Recognition of a NusG-like domain by a nanobody

The starting design is a 121-residue nanobody directed at a NusG-like N-terminal domain-containing protein from Bacillota. Nothing here has been measured: the structures and all effects on binding are a model's predictions.

Target sequence: MNYYVLFCQSLKIEKLYQTFNLKKDTEAFIPKMEKYIRSKDKIIIQSMFPGYLFIKTNMDQTEFDTLLLLMKEERDGVIRELKKEDVSALTKEEIKLLDILLNQQYILVMSKGYKVNGRTKIIEGPLKQLEEYIVAVDKKSHEAVLNIEFLNKKLKAGIEMQNNEV

Starting design: QVQLQESGGGLVQAGGSLRLSCAASGTIFEFNTMGWYRQAPGKEREFVAAIAPLGYTEYADSVKGRFTISRDNAKNTVYLQMNSLKPEDTAVYYCAVKVLGIGRSPRFSYWGQGTQVTVSS

Residues are numbered sequentially along each chain, not by an antibody scheme. The nanobody's first two binding loops, CDR1 and CDR2, lie against a target helix, where binder residues Thr33, Ala52, Leu54 and Tyr56 together cover target Glu14, Lys15, Gln18 and Leu22. Binder Glu58 forms a salt bridge with target Lys23 but also sits near the like-charged target Glu74.

In CDR3, Lys98 hydrogen-bonds to the target backbone at Asn21, Lys23 and Thr26, and Leu100 rests against target Asn21 and Glu27. The backbone of binder Gly101 bonds to target Glu27, Lys56 and Tyr106, while binder Ile102 and Pro106 supply further packing.

1. Modeling suggests that, upon T33Y, the binder gains affinity for the target. In CDR1, Thr33 touches only target Leu22, whereas the tyrosine spans Gln18, Asn21 and Leu22 of the same helix. In this setting the broad ring probably covers surface that threonine leaves open. Elsewhere, binder Leu54 gains a backbone hydrogen bond to target Gln18, and binder Ile102 gains one to target Tyr106 along with contact to target Gln104. The swap is carried forward.

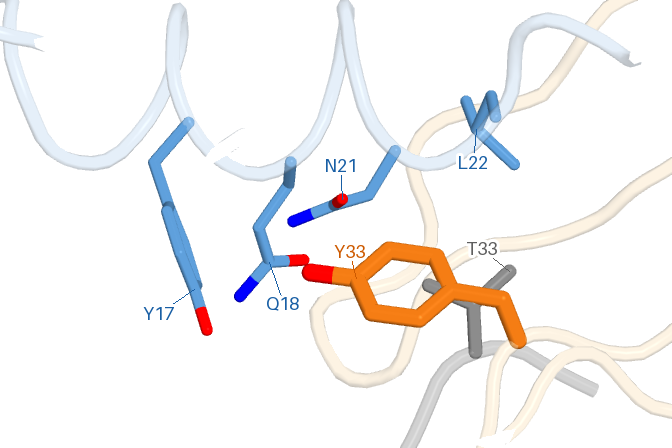
T33Y beside target Tyr17, Gln18, Asn21 and Leu22, with the old side chain in gray, the new in orange and target residues in blue. Each close-up shows one of several predicted models, with close polar atoms joined by dashes; the description keeps to bonds found in a majority of the models.

2. Y33I/L100P leaves the nanobody a weaker predicted binder than the best design so far. Isoleucine at 33 keeps target Asn21 and Leu22 but no longer reaches Gln18. In CDR3, proline trades the leucine's contacts with target Asn21 and Glu27 for target Tyr106, and binder Ile102 loses the contacts it has just gained. Either swap could be responsible, and neither is kept.

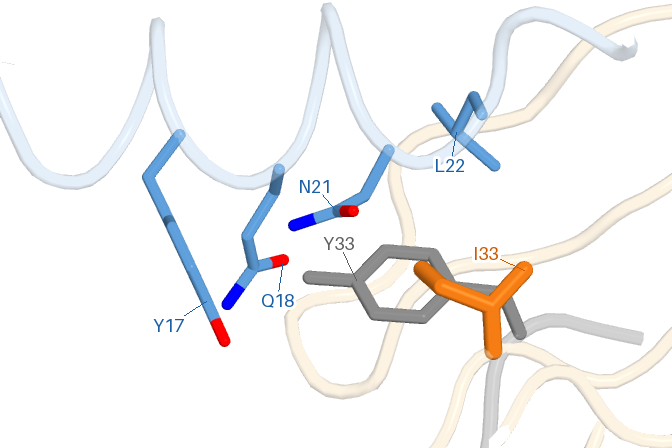
Y33I beside target Tyr17, Gln18, Asn21 and Leu22.

3. Between the best design so far and the L100N variant, the better predicted binder is the former, by a wide margin. Binder Leu100 lies against target Asn21 and Glu27; with asparagine there, the model cannot place the nanobody reliably. The two side chains are similar in size, so the likely cost is replacing a hydrocarbon surface with an amide that must shed water to pack. Leucine stays.

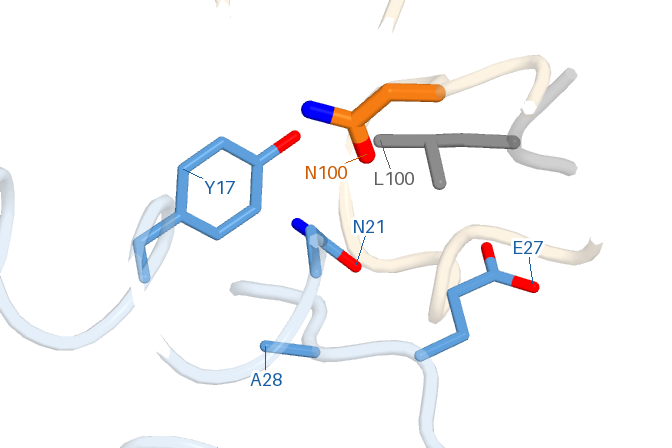
L100N laid onto the earlier design's pose, with target Tyr17, Asn21, Glu27 and Ala28.

4. The A52Q variant is predicted to bind the target far worse. The methyl group of Ala52, in CDR2, fits against target Gln18 and Leu22, one helical turn apart. The variant yields no dependable structure, but a plausible reading is that the helix passes too close to admit a larger side chain. The swap is dropped.

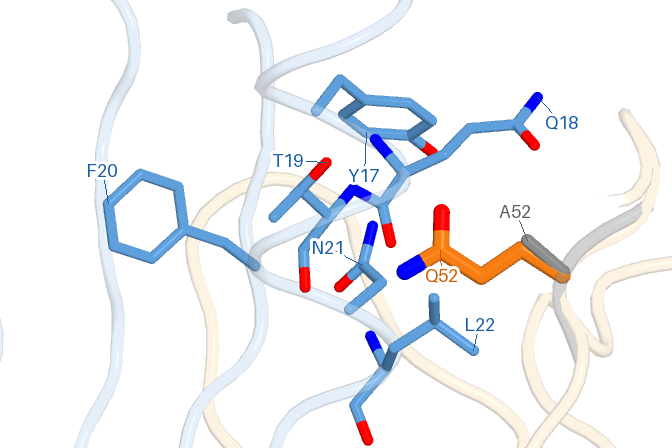
A52Q laid onto the earlier design's pose, with target residues Tyr17 through Leu22.

5. Modeling suggests that, upon Y33T/A50S, the binder loses much of its affinity. The pair removes the ring that covers target Gln18, Asn21 and Leu22 and adds a hydroxyl at CDR2 position 50, where alanine only grazes Leu22. No clear binding arrangement emerges. The loss seems larger than undoing step 1 would explain, which casts suspicion on the serine. The pair is discarded.

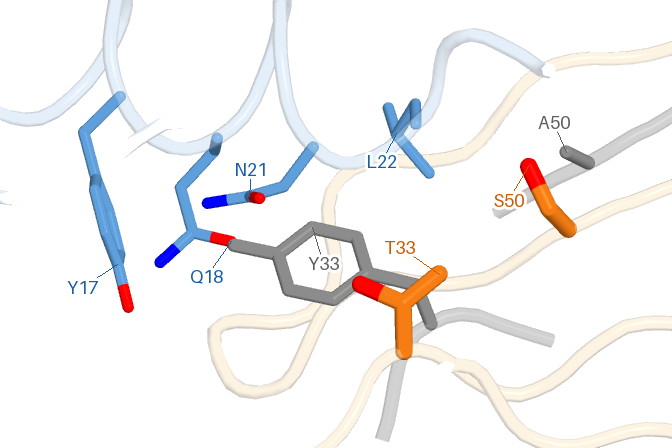
Y33T/A50S with target Tyr17, Gln18, Asn21 and Leu22.

6. K98D/R107Y leaves the nanobody a much weaker binder in the model, with no trustworthy placement. Both swaps remove positive charge from CDR3: Lys98 bonds to the backbone of target Asn21, Lys23 and Thr26, and Arg107 pairs with target Asp25. Aspartate cannot donate hydrogen bonds to backbone carbonyls, and tyrosine cannot make the salt bridge. Their shares of the loss are not separated, and both original residues stay.

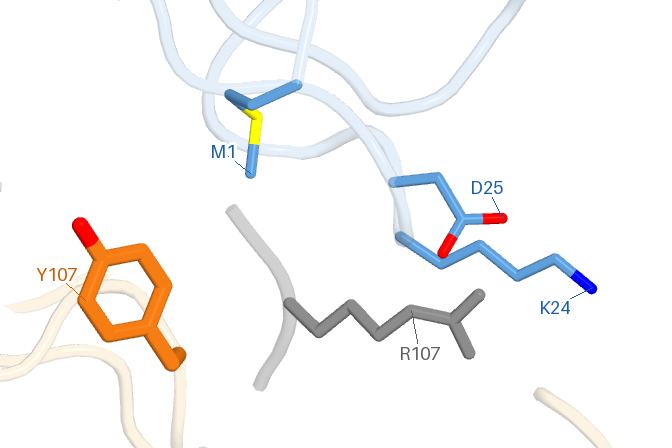
R107Y laid onto the earlier design's pose, with target Met1, Lys24 and Asp25.

7. Between the L100Y variant and the best design so far, the predictions strongly favor the latter. Tyrosine gives up the leucine's place against target Asn21 and Glu27 and meets target Tyr17 instead. The nanobody shifts, parting its Tyr56 from target Gln18 and breaking both the Glu58 salt bridge to target Lys23 and the Lys98 bond to target Asn21. Taken with step 3, this suggests that position 100 needs a nonpolar side chain of modest size. The swap is not kept.

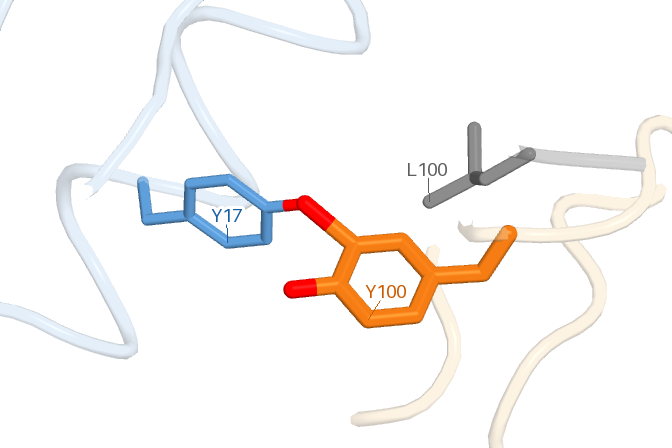
L100Y with target Tyr17, the old binder laid onto the new pose.

8. The I51F/P106L variant is expected to bind far worse, and its position on the target is uncertain. Ile51 in CDR2 only brushes target Leu22, but Pro106 in CDR3 nestles among target Met1, Asp25, Thr26 and Glu27 and shares a backbone hydrogen bond with Thr26. Leucine may spoil that close fit, or phenylalanine may distort CDR2. Neither swap is retained.

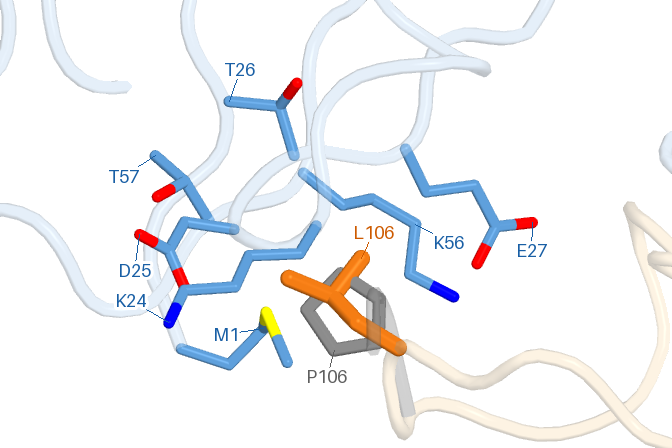
P106L among target Met1, Lys24, Asp25, Thr26, Glu27, Lys56 and Thr57.

9. Modeling suggests that, upon E58Y/L100I, the binder loses affinity. Tyrosine at CDR2 position 58 leans on target Leu22, removing the like charge near target Glu74 but also the salt bridge to target Lys23. Isoleucine at 100 keeps the leucine's partners. Binder Tyr33 gains a hydrogen bond to target Asn21, while binder Leu54 loses its bond to target Gln18. The lost bonds may outweigh the gains, although isoleucine's branching could also matter. The pair is set aside.

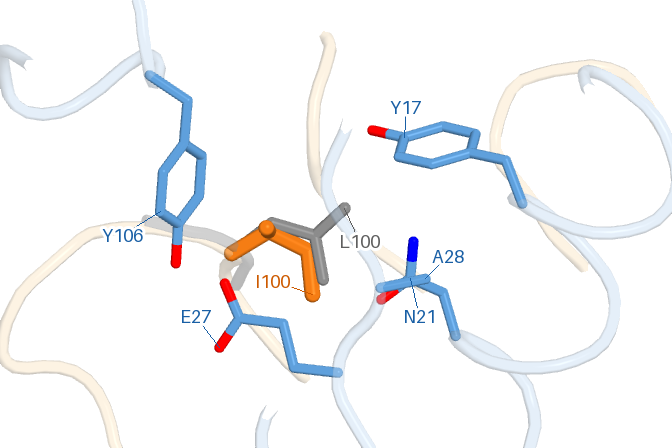
L100I with target Tyr17, Asn21, Glu27, Ala28 and Tyr106.

10. P53N/K98N leaves the nanobody a far weaker predicted binder, without a well-defined complex. Pro53 has little contact with target Gln18 but may stiffen CDR2. Asparagine at 98 is neutral and probably too short to reach the target backbone at Asn21, Lys23 and Thr26 as lysine does. As in step 6, a large loss accompanies the removal of Lys98, but a second swap clouds the cause. Both are dropped.

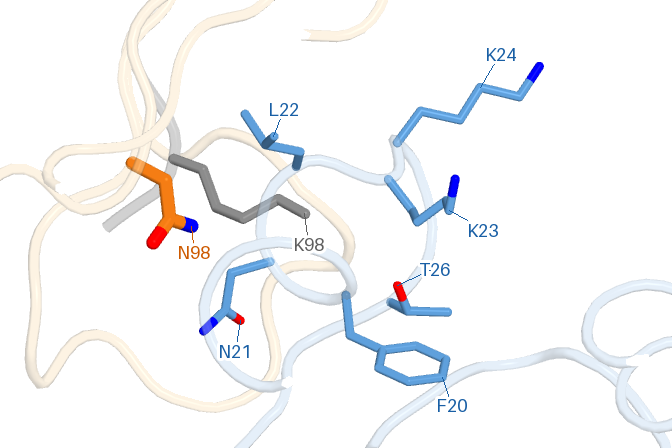
K98N laid onto the earlier design's pose, with target Phe20 through Lys24 and Thr26.

11. Between the best design so far and the L54G variant, the better predicted binder is the variant, by far. Leu54 in CDR2 touches target Glu14 and Gln18 and makes a backbone bond to Gln18, whereas the glycine holds no consistent contact. Around it the interface adjusts. Binder Tyr33 now hydrogen-bonds to target Gln18 instead of lying against it, binder Tyr37 reaches target Lys24, and binder Pro106 reaches target Lys56, while binder Ala52 loses target Gln18 and Leu22. These exchanges do not readily explain so large a gain; perhaps glycine's small size and flexibility relieve strain in the loop. L54G is carried forward with T33Y.

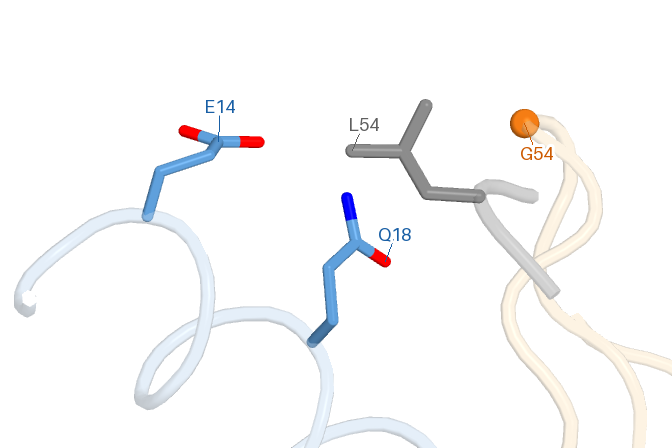
L54G beside target Glu14 and Gln18.

12. The L100P variant is predicted to bind about as well as the best design so far. Proline keeps contact with target Glu27 but not Asn21. Binder Tyr33 gains a hydrogen bond to target Asn21 and binder Pro106 meets target Glu27, while binder Tyr56 leaves target Lys15 and binder Ile102 loses its backbone bond to target Tyr106. The changes appear to cancel, consistent with a site that accepts compact nonpolar residues. With no clear gain, leucine stays.

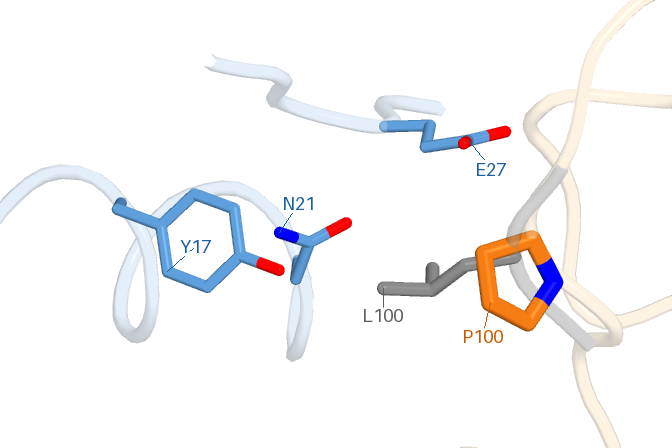
L100P with target Tyr17, Asn21 and Glu27.

13. Modeling suggests that, upon Y33T/L100P, the binder gains affinity. Threonine gives up the tyrosine's hold on target Gln18 and Leu22 and only skims Asn21. Position 100 moves from target Asn21 and Glu27 to rest on target Tyr106, with a backbone bond to target Gln104. Binder Ala52 regains target Gln18 and Leu22, and binder Ile28 reaches target Gln105. In exchange, binder Tyr37, Gly101 and Ile102 lose their respective links to target Lys24, Glu27 and Leu102.

Because L100P alone is neutral, threonine appears preferable to tyrosine once Gly54 and Pro100 are present, the reverse of step 1. The smaller residue may let the altered loops settle differently. Both swaps are carried forward.

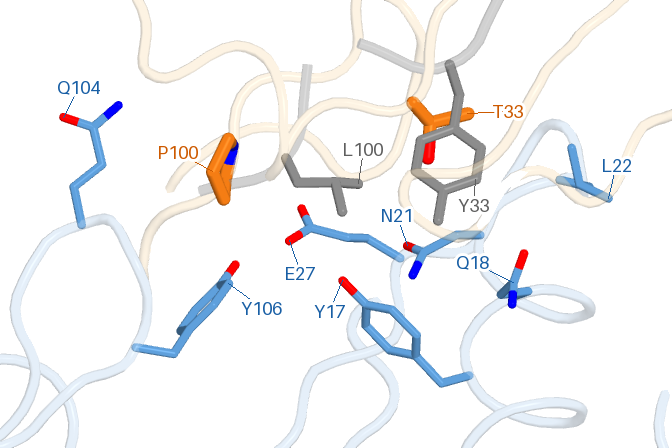
Y33T/L100P with target Tyr17, Gln18, Asn21, Leu22, Glu27, Gln104 and Tyr106.

14. G101R leaves the nanobody a much weaker binder in the model. Gly101 brings the CDR3 backbone close enough to hydrogen-bond with target Lys56 and Tyr106; with arginine, no reliable complex is found. A side chain here may collide with the target or forbid a backbone shape open to glycine. Glycine stays.

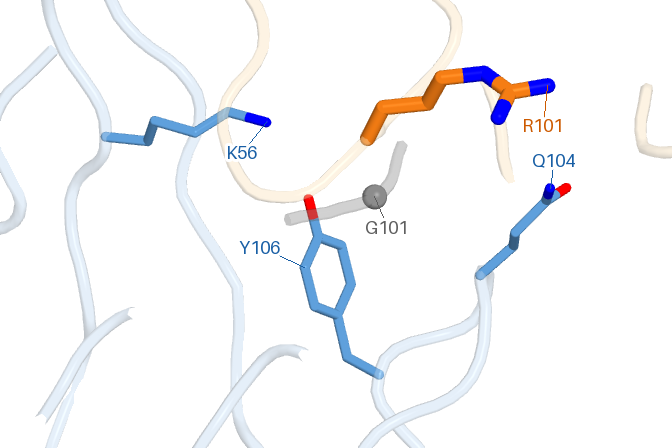
G101R with target Lys56, Gln104 and Tyr106.

15. Between the best design so far and the A52I/E58S variant, the former has much the higher predicted affinity. Isoleucine at 52 adds target Tyr17 and Asn21 to the alanine's partners, and serine at 58 keeps target Leu22 while removing the charge near target Glu74. Both look helpful locally, yet binder Gly55 and Tyr56 lose their backbone bonds to target Gln18, and binder Ile28 loses target Gln105. Bulk at 52 may wedge CDR2 away from the helix, in line with step 4, though the serine could contribute. Neither is kept.

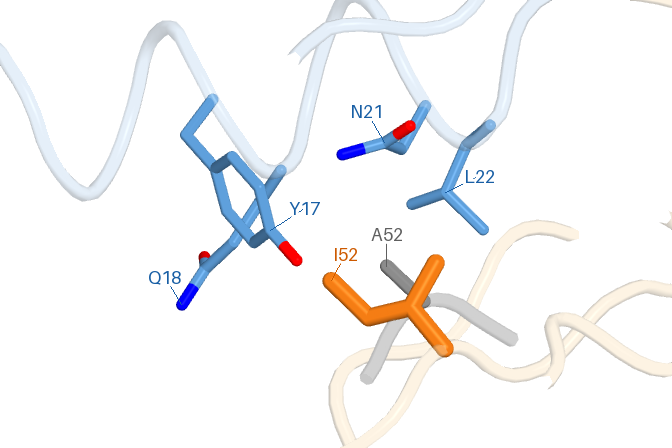
A52I beside target Tyr17, Gln18, Asn21 and Leu22.

16. The G55R/G101P variant is computed to bind far worse and cannot be placed with confidence. Both glycines bind through their backbones, Gly55 in CDR2 to target Gln18 and Gly101 in CDR3 to target Lys56 and Tyr106. Proline lacks an amide hydrogen and restricts the chain, while arginine adds bulk near the helix. Either could disrupt these bonds, and both glycines remain.

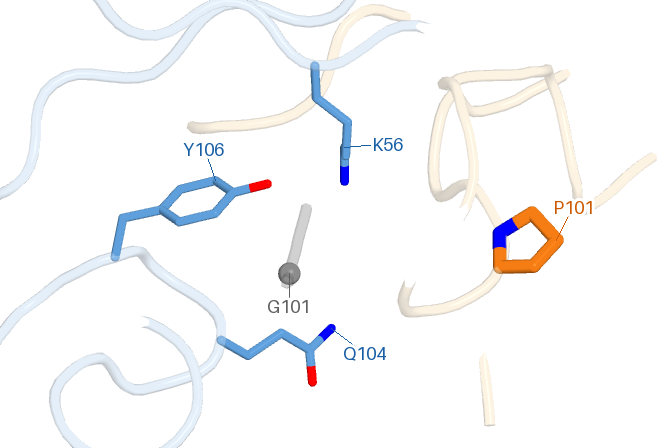
G101P laid onto the earlier design's pose, with target Lys56, Gln104 and Tyr106.

17. Modeling suggests that, upon T57V/R107E, the binder roughly retains its affinity. Valine at CDR2 position 57, like threonine, has only marginal contact with target Leu22. Glutamate at 107 replaces a salt bridge to target Asp25 with a like-charge pairing, at surprisingly little apparent cost. Water may screen these charges, or the valine may offset a loss. The best design so far is unchanged.

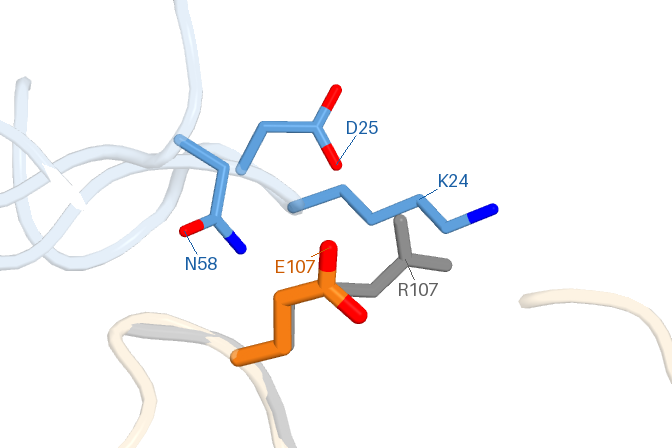
R107E with target Lys24, Asp25 and Asn58.

18. G101I leaves the nanobody a far weaker predicted binder. Where glycine bonds through its backbone to target Lys56 and Tyr106, isoleucine gives no credible bound structure. Since a neutral side chain fails as arginine does, crowding or backbone geometry is a likelier cause than charge. The swap is dropped.

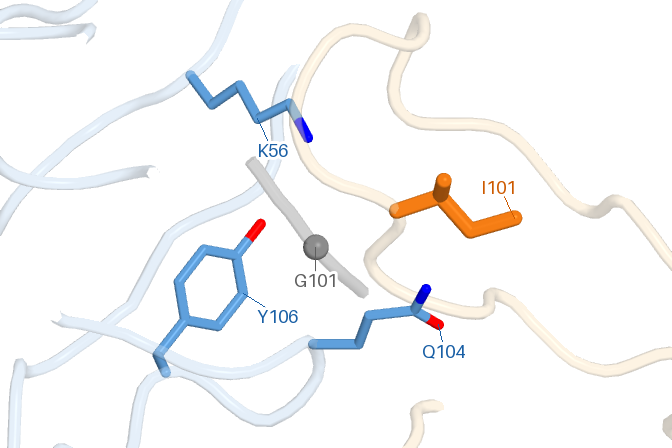
G101I with target Lys56, Gln104 and Tyr106.

The best design overall comes from step 13. With position 33 back to threonine, it differs from the start only by L54G/L100P, yet it is predicted to bind far better, and its interface is modeled with confidence.

Final design: QVQLQESGGGLVQAGGSLRLSCAASGTIFEFNTMGWYRQAPGKEREFVAAIAPGGYTEYADSVKGRFTISRDNAKNTVYLQMNSLKPEDTAVYYCAVKVPGIGRSPRFSYWGQGTQVTVSS

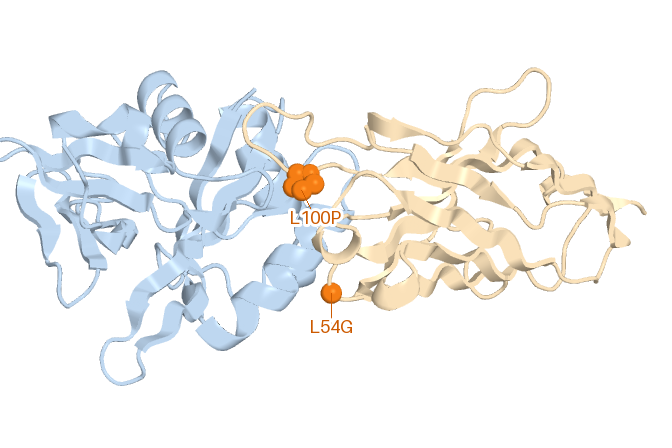
The final complex, with the target in pale blue, the binder in pale orange and the changed residues, L54G/L100P, as orange spheres.

The predictions favor a binder that brings its backbone close to this target. Against the helix bearing target Gln18 and Leu22, CDR2 does best with small residues: alanine at 52 and glycine at 54. In the final design, the backbones of binder Gly54, Gly55 and Tyr56 all hydrogen-bond to target Gln18. The choice at binder position 33 depends on context, with tyrosine favored in the starting loops and threonine alongside Gly54 and Pro100.

In CDR3, the predictions favor glycine at 101, facing target Lys56 and Tyr106, and a compact nonpolar residue, proline or leucine, at 100. Binder Lys98 and Pro106 appear worth preserving, although the evidence comes from paired swaps. Binder Ile102, never varied, covers a largely hydrophobic patch that includes target Tyr3, Phe29, Leu98 and Tyr106, while the charge at binder position 107 seems to matter little. The changes to avoid are bulk at 52, an amide or a large aromatic ring at 100, and replacement of Gly101.